The target was the Transcription regulator PadR N-terminal domain-containing protein, from bacteria.

Target sequence: MKRLRKPSPQAVSLFAALVLSPSEWRHGYDLSRETGLSSGTLYPLLARWKSAGFLDAEWRASAEAGRPPRQVYRLTAEGLAAARAATRARLPTTTFKEVTA

Starting minibinder sequence: MSKKEKEKGAILGILYLFFMRVANGEEKDPKEALKEIYNEIKKLDPDEFYEFLEDLLDDADEILKELKEGAKYMKPEYKEVFDELLKEYDKIQ

Predicted complex (target, then binder):
């Protein structure tokens, strides 16, 4: 099983985008736009996370005639847990607790 | 990875990223797109880059099957660049 590195700010940004819609299949293009990551940064992260079992990936036919198929991605159960752990400092409950304590 | 695996992986990585650009509606000159891909992957941490290559090579047969099929949809100028890269990939034994 491949080991993940400690998440970079770019990796945290990607996890945050995926956690917002954890049950939905997401196009890499939309993730690039939401995170501001270039394709040369985004796709290596997606490939690593798929290899580690944190993402499912599928090829889907393009809605536009004459365009190649595109990949879509979704967090696995393990990926969702990892994504939440990576973004834990931003959870409203944790923030609310710190303020009221 | 061996020297040959690194070379094959690098070409596969470029093929993959080039394909993703075209699939997402890339409209700039194909050679400029390749230049941008090269510059982007140069910025990766070397360990992350080689891990990306390993991840692709582990699935190379399935990836290439999908890329070759999808390449049939490319405009001629893009398909020409794709086919040249694929030839270079296939030369490495």
């Amino acid at each position: 099983m491949k080991r993940l590195r400690k998440p970079s700010p770019q990796a945290v940004s990607l996890f945050a985008a995926l956690v917002l819609s954890p049950s939905e299949w997401r196009h890499g293009y939309d993730l690039s736009r939401e995170t501001g990551l270039s394709s040369g940064t985004l796709y290596p992260l997606l490939a690593r996370w798929k290899s580690a079992g944190f993402l499912d990936a599928e090829w889907r036919a393009s809605a536009e005639a004459g365009r190649p198929p595109r990949q879509v991605y979704r967090l696995t159960a393990e990926g969702l847990a990892a994504a939440r752990a990576a973004t834990r400092a931003r959870l409203p409950t944790t923030t609310f607790k710190e303020v009221t304590a | 990875m061996s020297k040959k695996e690194k070379e094959k992986g690098a070409i596969l990585g470029i093929l993959y990223l080039f394909f993703m650009r075209v699939a997402n509606g890339e409209e700039k000159d194909p050679k400029e797109a390749l230049k941008e891909i090269y510059n982007e992957i140069k910025k990766l941490d070397p360990d992350e880059f080689y891990e990306f290559l390993e991840d692709l090579l582990d699935d190379a047969d399935e990836i290439l099957k999908e890329l070759k099929e999808g390449a049939k949809y490319m405009k001629p100028e893009y398909k020409e660049v794709f086919d040249e890269l694929l030839k270079e990939y296939d030369k490495i034994q």

Nothing was measured at the bench; all structures and effects on binding are computed predictions.

The first trial, M20H, improved predicted binding. In the binder's first helix, Met20 had rested against the target's Tyr43, Trp59 and Gln71, and histidine kept the same neighbours, while binder Tyr16 lost its contact with Tyr43. The contacts alone did not explain the gain, although a compact, polar ring may suit this mix of aromatic and amide side chains better than a flexible methionine. His20 was carried forward.

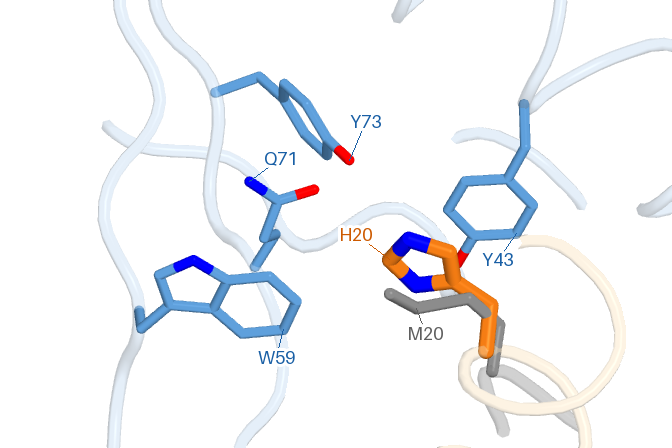
M20H with the target's Tyr43, Trp59, Gln71 and Tyr73, showing the old side chain in gray, the new one in orange and target residues in blue. Here and below, any dashes link polar atoms that lie close in one sampled model; a bond that most other predictions lack is treated as absent in the text.

With N24D, one turn along the same helix, predicted affinity rose again. Aspartate, like asparagine, lay against target Tyr29 and hydrogen-bonded to target Tyr43. Elsewhere, binder Glu66 gained a hydrogen bond to target Trp59, while binder Tyr16 lost one to target Gln71 and binder Asp55 lost its salt bridge to target Arg48. The substitution adds charge with little change in shape, so the carboxylate may simply be a better acceptor for the tyrosine hydroxyl. This became the best design so far.

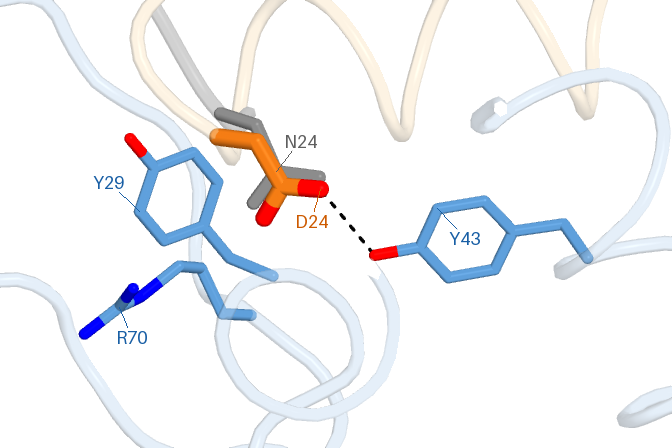
N24D beside the target's Tyr29, Tyr43 and Arg70.

G70N, in the binder's third helix, was predicted to destabilize the complex. Glycine had only grazed the target's Pro68 and Pro69, whereas asparagine pressed against Pro69 and Trp59. Some contacts formed elsewhere, but binder His20 lost touch with target Trp59. A side chain here may crowd a spot that glycine leaves open, and Gly70 stayed.

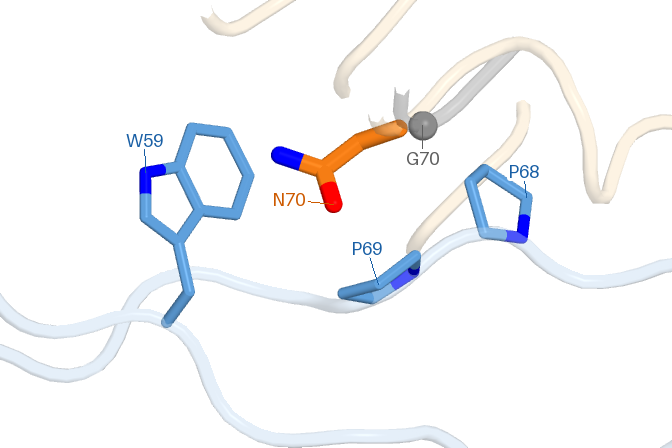
G70N with the target's Trp59, Pro68 and Pro69.

The next trial, F19Y, reduced predicted binding. Phe19 in the binder's first helix sat against target Trp59 and Pro68. Tyrosine preserved both contacts and added a hydrogen bond to the backbone of target Pro69, so the contacts gave no obvious reason for the loss. Possibly that bond did not repay the cost of taking a hydroxyl out of water. Phenylalanine was retained.

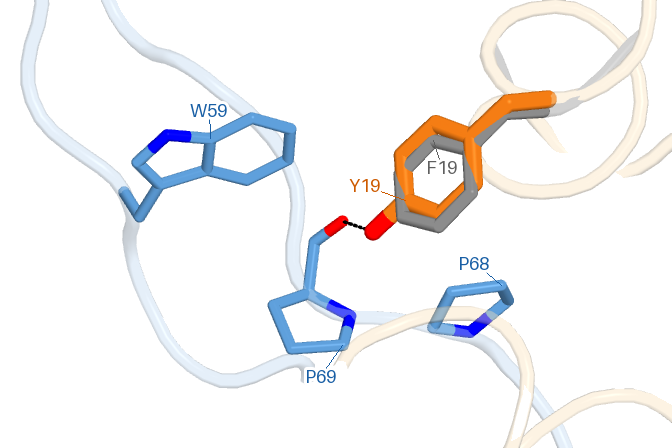
F19Y alongside Trp59, Pro68 and Pro69 of the target.

With L67P, predicted affinity fell sharply. Binder Leu67 had made only glancing contact with target Trp59, and proline packed against it more fully, but the neighbouring binder Glu66 lost its hydrogen bond to that tryptophan and binder Met74 came away from target Pro68. Proline lacks the backbone amide hydrogen that a helix relies on, so distortion of the third helix is the likely cause. The substitution was dropped.

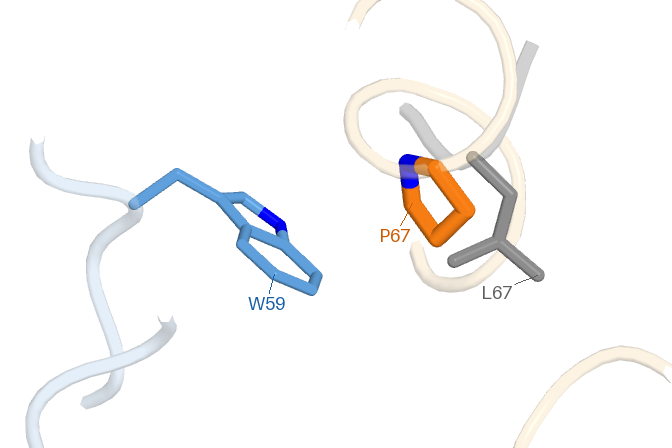
L67P next to the target's Trp59.

F19A was predicted to destabilize the complex strongly. Where the phenyl ring had reached both Trp59 and Pro68 of the target, alanine made no lasting contact. Binder Val22 and Met74 also lost their hold on Pro68, and new contacts between binder Tyr73 and that target loop evidently did not compensate. Taken with the tyrosine result, this suggested that the site favors a large ring with no polar tip. Phe19 remained.

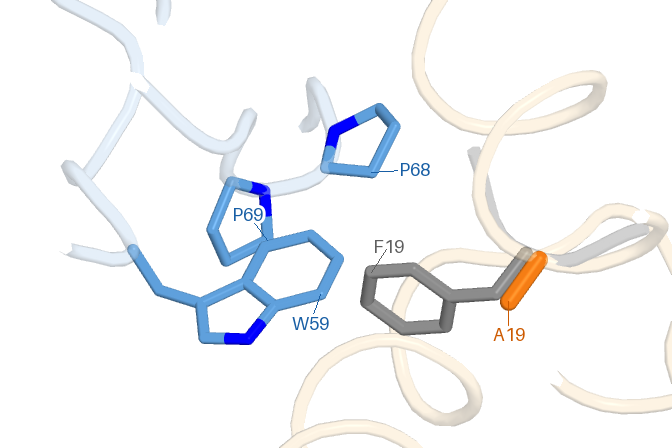
F19A with target residues Trp59, Pro68 and Pro69.

E48D+E51D+D55T, all in the binder's third helix, was predicted to stabilize the complex. Binder Glu48 had only brushed the target's Ser8 and Arg48, but Asp48 formed salt bridges with target Arg5 and Arg48 and packed against the latter. Binder Asp51 kept the bridge to Arg5 and gave up the one glutamate had made to Arg48. Binder Asp55 had leaned on target Ser51, which threonine touched only lightly. The new pairing of Asp48 with the arginines is an appealing explanation, but the substitutions came together and none can be credited alone. All three joined His20 and Asp24 in the best design so far.

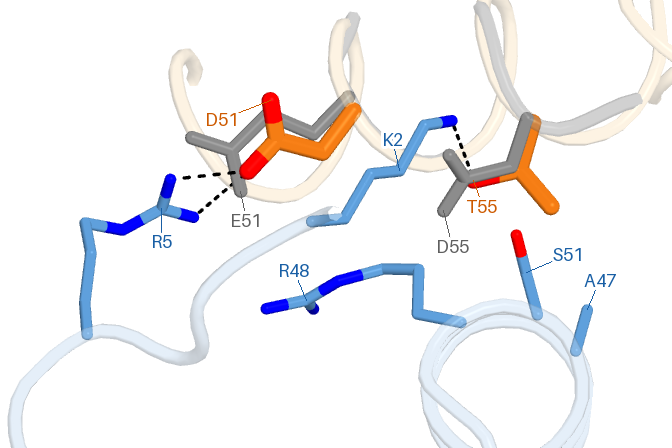
D55T and E51D with the target's Lys2, Arg5, Ala47, Arg48 and Ser51.

Y16F+R21K+D24N, in the first helix, greatly reduced predicted binding. Binder Tyr16 had rested on target Ala47, and phenylalanine lay against target Tyr43 instead. Lysine at binder position 21, like arginine, scarcely reached target Ser39. Binder Asn24 stayed against target Tyr29 but lacked the hydrogen bond to Tyr43, and binder Glu66 lost its bond to target Trp59. Undoing N24D probably contributed, though its share could not be separated from the rest. The set was discarded.

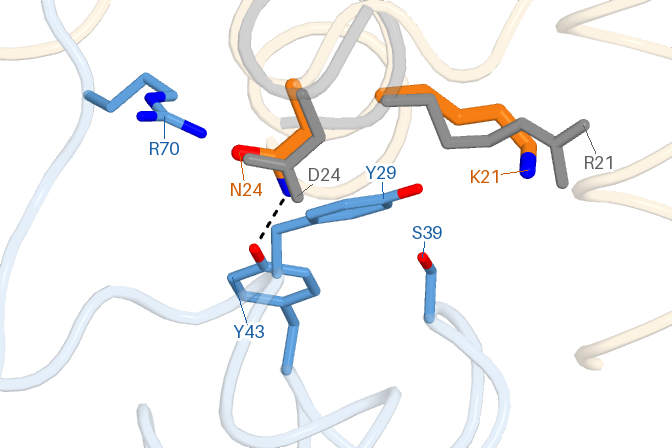
D24N and R21K with the target's Tyr29, Ser39, Tyr43 and Arg70.

When V22I+D48E+E66Y was tried, predicted affinity fell steeply. Binder Val22 had touched target Pro68, whereas isoleucine found no stable partner, and the adjacent Ala23 left Pro68 too. Binder Glu48 still paired with target Arg48 but no longer with Arg5. Binder Tyr66 lay against target Trp59 and Pro69 without the hydrogen bond that glutamate had accepted from the tryptophan. Each substitution thus gave something up, and any of them could have been responsible. None was kept.

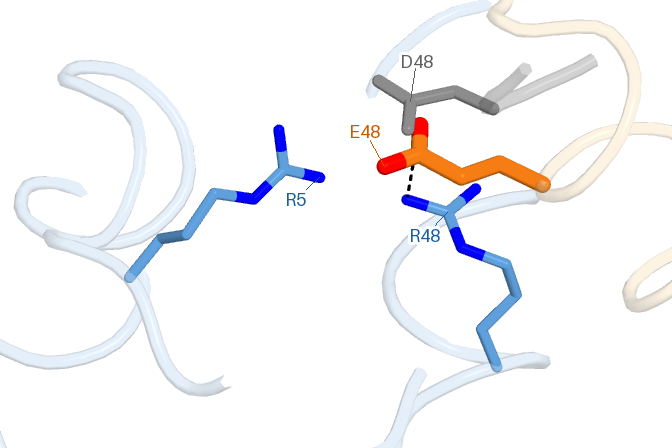
D48E beside the target's Arg5 and Arg48.

D24E+F52A+D58L was predicted to destabilize the complex severely. The longer binder Glu24 stayed on target Tyr29 and reached target Arg70 in a salt bridge, but lost the hydrogen bond to Tyr43. In the third helix, binder Phe52 had covered target Pro44 and Ala47, and alanine reached only Pro44. Binder position 58 made no consistent contact as either aspartate or leucine. The missing hydrogen bond and the smaller nonpolar contact are both plausible causes, and the best design so far stood.

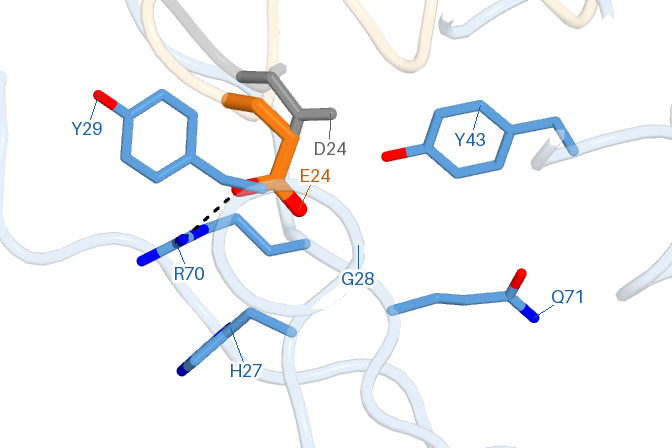
D24E among the target's His27, Gly28, Tyr29, Tyr43, Arg70 and Gln71.

With F19Y+D24N+E66Q, predicted binding was much reduced. Binder Tyr19 again bonded to the backbone of target Pro69, and binder Asn24 hydrogen-bonded to target Arg70 as well as Tyr43. Binder Gln66 still touched target Trp59 but no longer bonded to it, and binder Val22 left target Pro68. Tyr19 and Asn24 had each been the less favored choice in single comparisons, so their costs may have added up despite the extra hydrogen bonds. The combination was set aside.

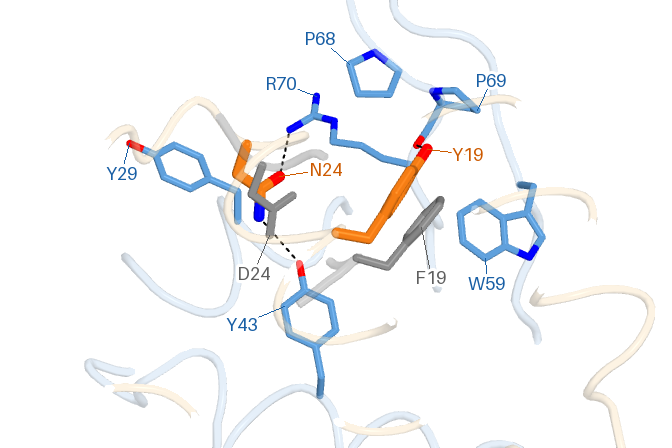
D24N and F19Y with the target's Tyr29, Tyr43, Trp59, Pro68, Pro69 and Arg70.

F52H brought a large fall in predicted affinity. Histidine kept the contact that binder Phe52 had made with target Pro44 but lost the one with Ala47, just as alanine had. New contacts from binder Leu17 and Arg21 did not offset this. Proline and alanine offer a nonpolar surface on this target helix, which a phenyl ring probably covers better than a smaller, polar imidazole. Phe52 was retained.

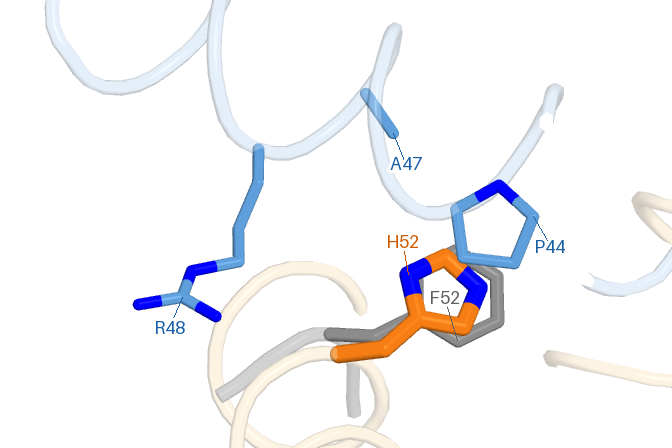
F52H with Pro44, Ala47 and Arg48 of the target.

D51R left predicted binding essentially unchanged. Binder Asp51 had formed a salt bridge with target Arg5, and arginine instead put a positive charge near it. The contacts alone would have suggested a penalty. Arg5 lies in a loop near the target's N-terminus, where flexibility and exposure to water may blunt both attraction and repulsion. Asp51 stayed in place.

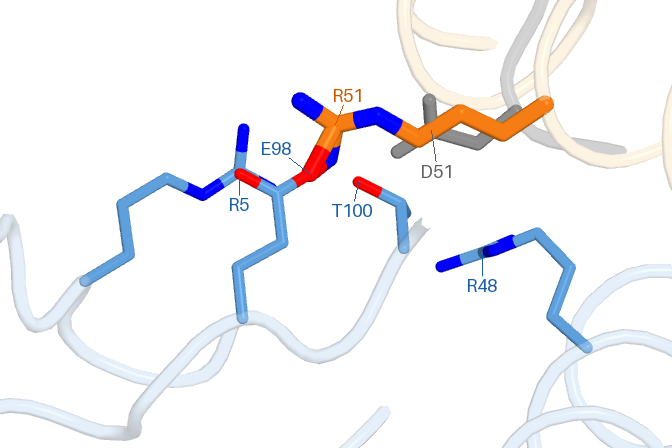
D51R with the target's Arg5, Arg48, Glu98 and Thr100.

H20Y was predicted to destabilize the complex. In the best design so far, binder His20 lay against target Tyr43 and Gln71. Tyrosine packed against Tyr43 and Trp59 and hydrogen-bonded to Gln71, but binder Glu66 lost its bond to Trp59. Since histidine had also outperformed methionine, the site may prefer a small ring that leaves its neighbours undisturbed. His20 was kept.

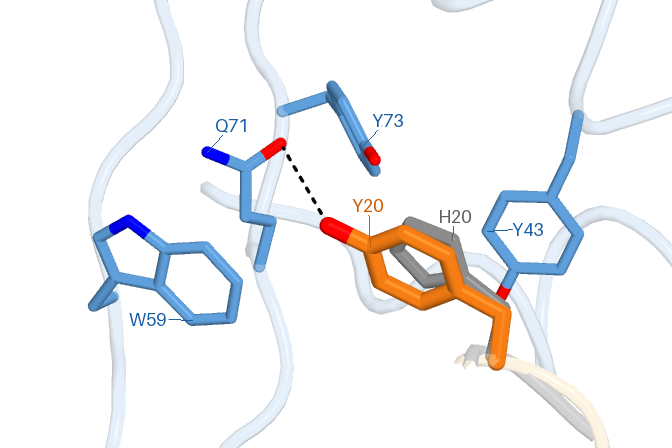
H20Y among the target's Tyr43, Trp59, Gln71 and Tyr73.

With D47E, predicted affinity stayed about the same. Asp47 in the binder's third helix had hardly reached target Arg5, while the longer glutamate formed salt bridges with both Arg3 and Arg5. As at binder position 51, charge pairing with this end of the target seemed to count for little. The substitution was not carried forward.

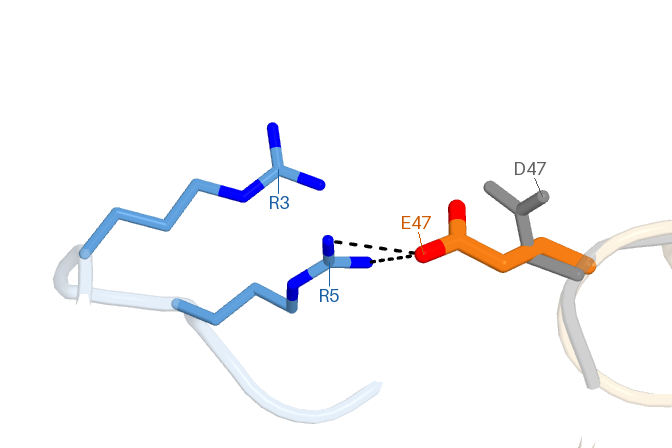
D47E beside the target's Arg3 and Arg5.

D24Y reduced predicted binding by a wide margin. Tyrosine lay against target Tyr29 and Arg70 but lacked the aspartate's hydrogen bond to target Tyr43, and binder Val22 lost contact with target Pro68. A bulky, neutral ring apparently could not stand in for a short carboxylate, so Asp24 remained.

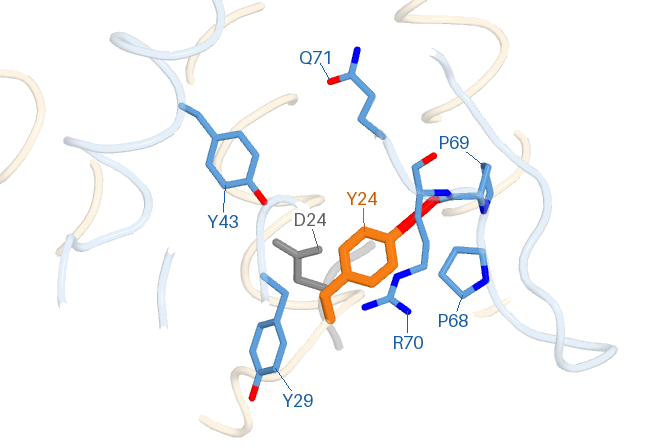
D24Y with the target's Tyr29, Tyr43, Pro68, Pro69, Arg70 and Gln71.

The best design overall was the one from the seventh trial, carrying M20H+N24D+E48D+E51D+D55T. Its predicted binding was greatly improved over the starting design, and its interface was modelled with confidence.

Final sequence: MSKKEKEKGAILGILYLFFHRVADGEEKDPKEALKEIYNEIKKLDPDDFYDFLETLLDDADEILKELKEGAKYMKPEYKEVFDELLKEYDKIQ

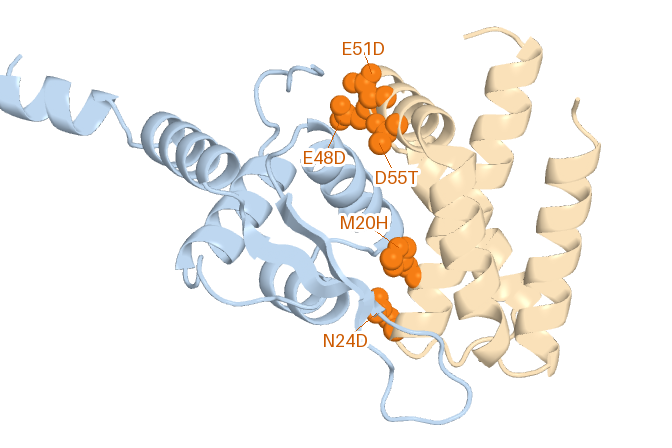
The whole final complex, with the target in pale blue, the binder in pale orange and the side chains that differ from the start as orange spheres.

Taken together, the predictions favored a binder that covers two nonpolar patches with phenylalanines, Phe19 on the target's Trp59 and Pro68, and Phe52 on its Pro44 and Ala47. They also favored compact polar side chains around target Tyr43, namely histidine at binder position 20 and, at position 24, an aspartate that accepts a hydrogen bond from the tyrosine. Single substitutions supported all four choices. The evidence was less direct for binder Glu66 bonding to target Trp59 and for binder Val22 and Met74 resting on target Pro68, contacts that went missing in several disfavored designs. Binder Asp48, paired with target Arg5 and Arg48, was favored only as part of a set with Asp51 and Thr55, while positions 47 and 51 tolerated the single changes tried.

The predictions argued against shrinking either phenylalanine or making it more polar, placing tyrosine at binder position 20 or 24, putting proline at position 67 in the third helix, and replacing Gly70 with asparagine. An added hydrogen bond or salt bridge was not enough in itself to raise predicted affinity, which appeared to depend more on matching the size and polarity of each side chain to its site.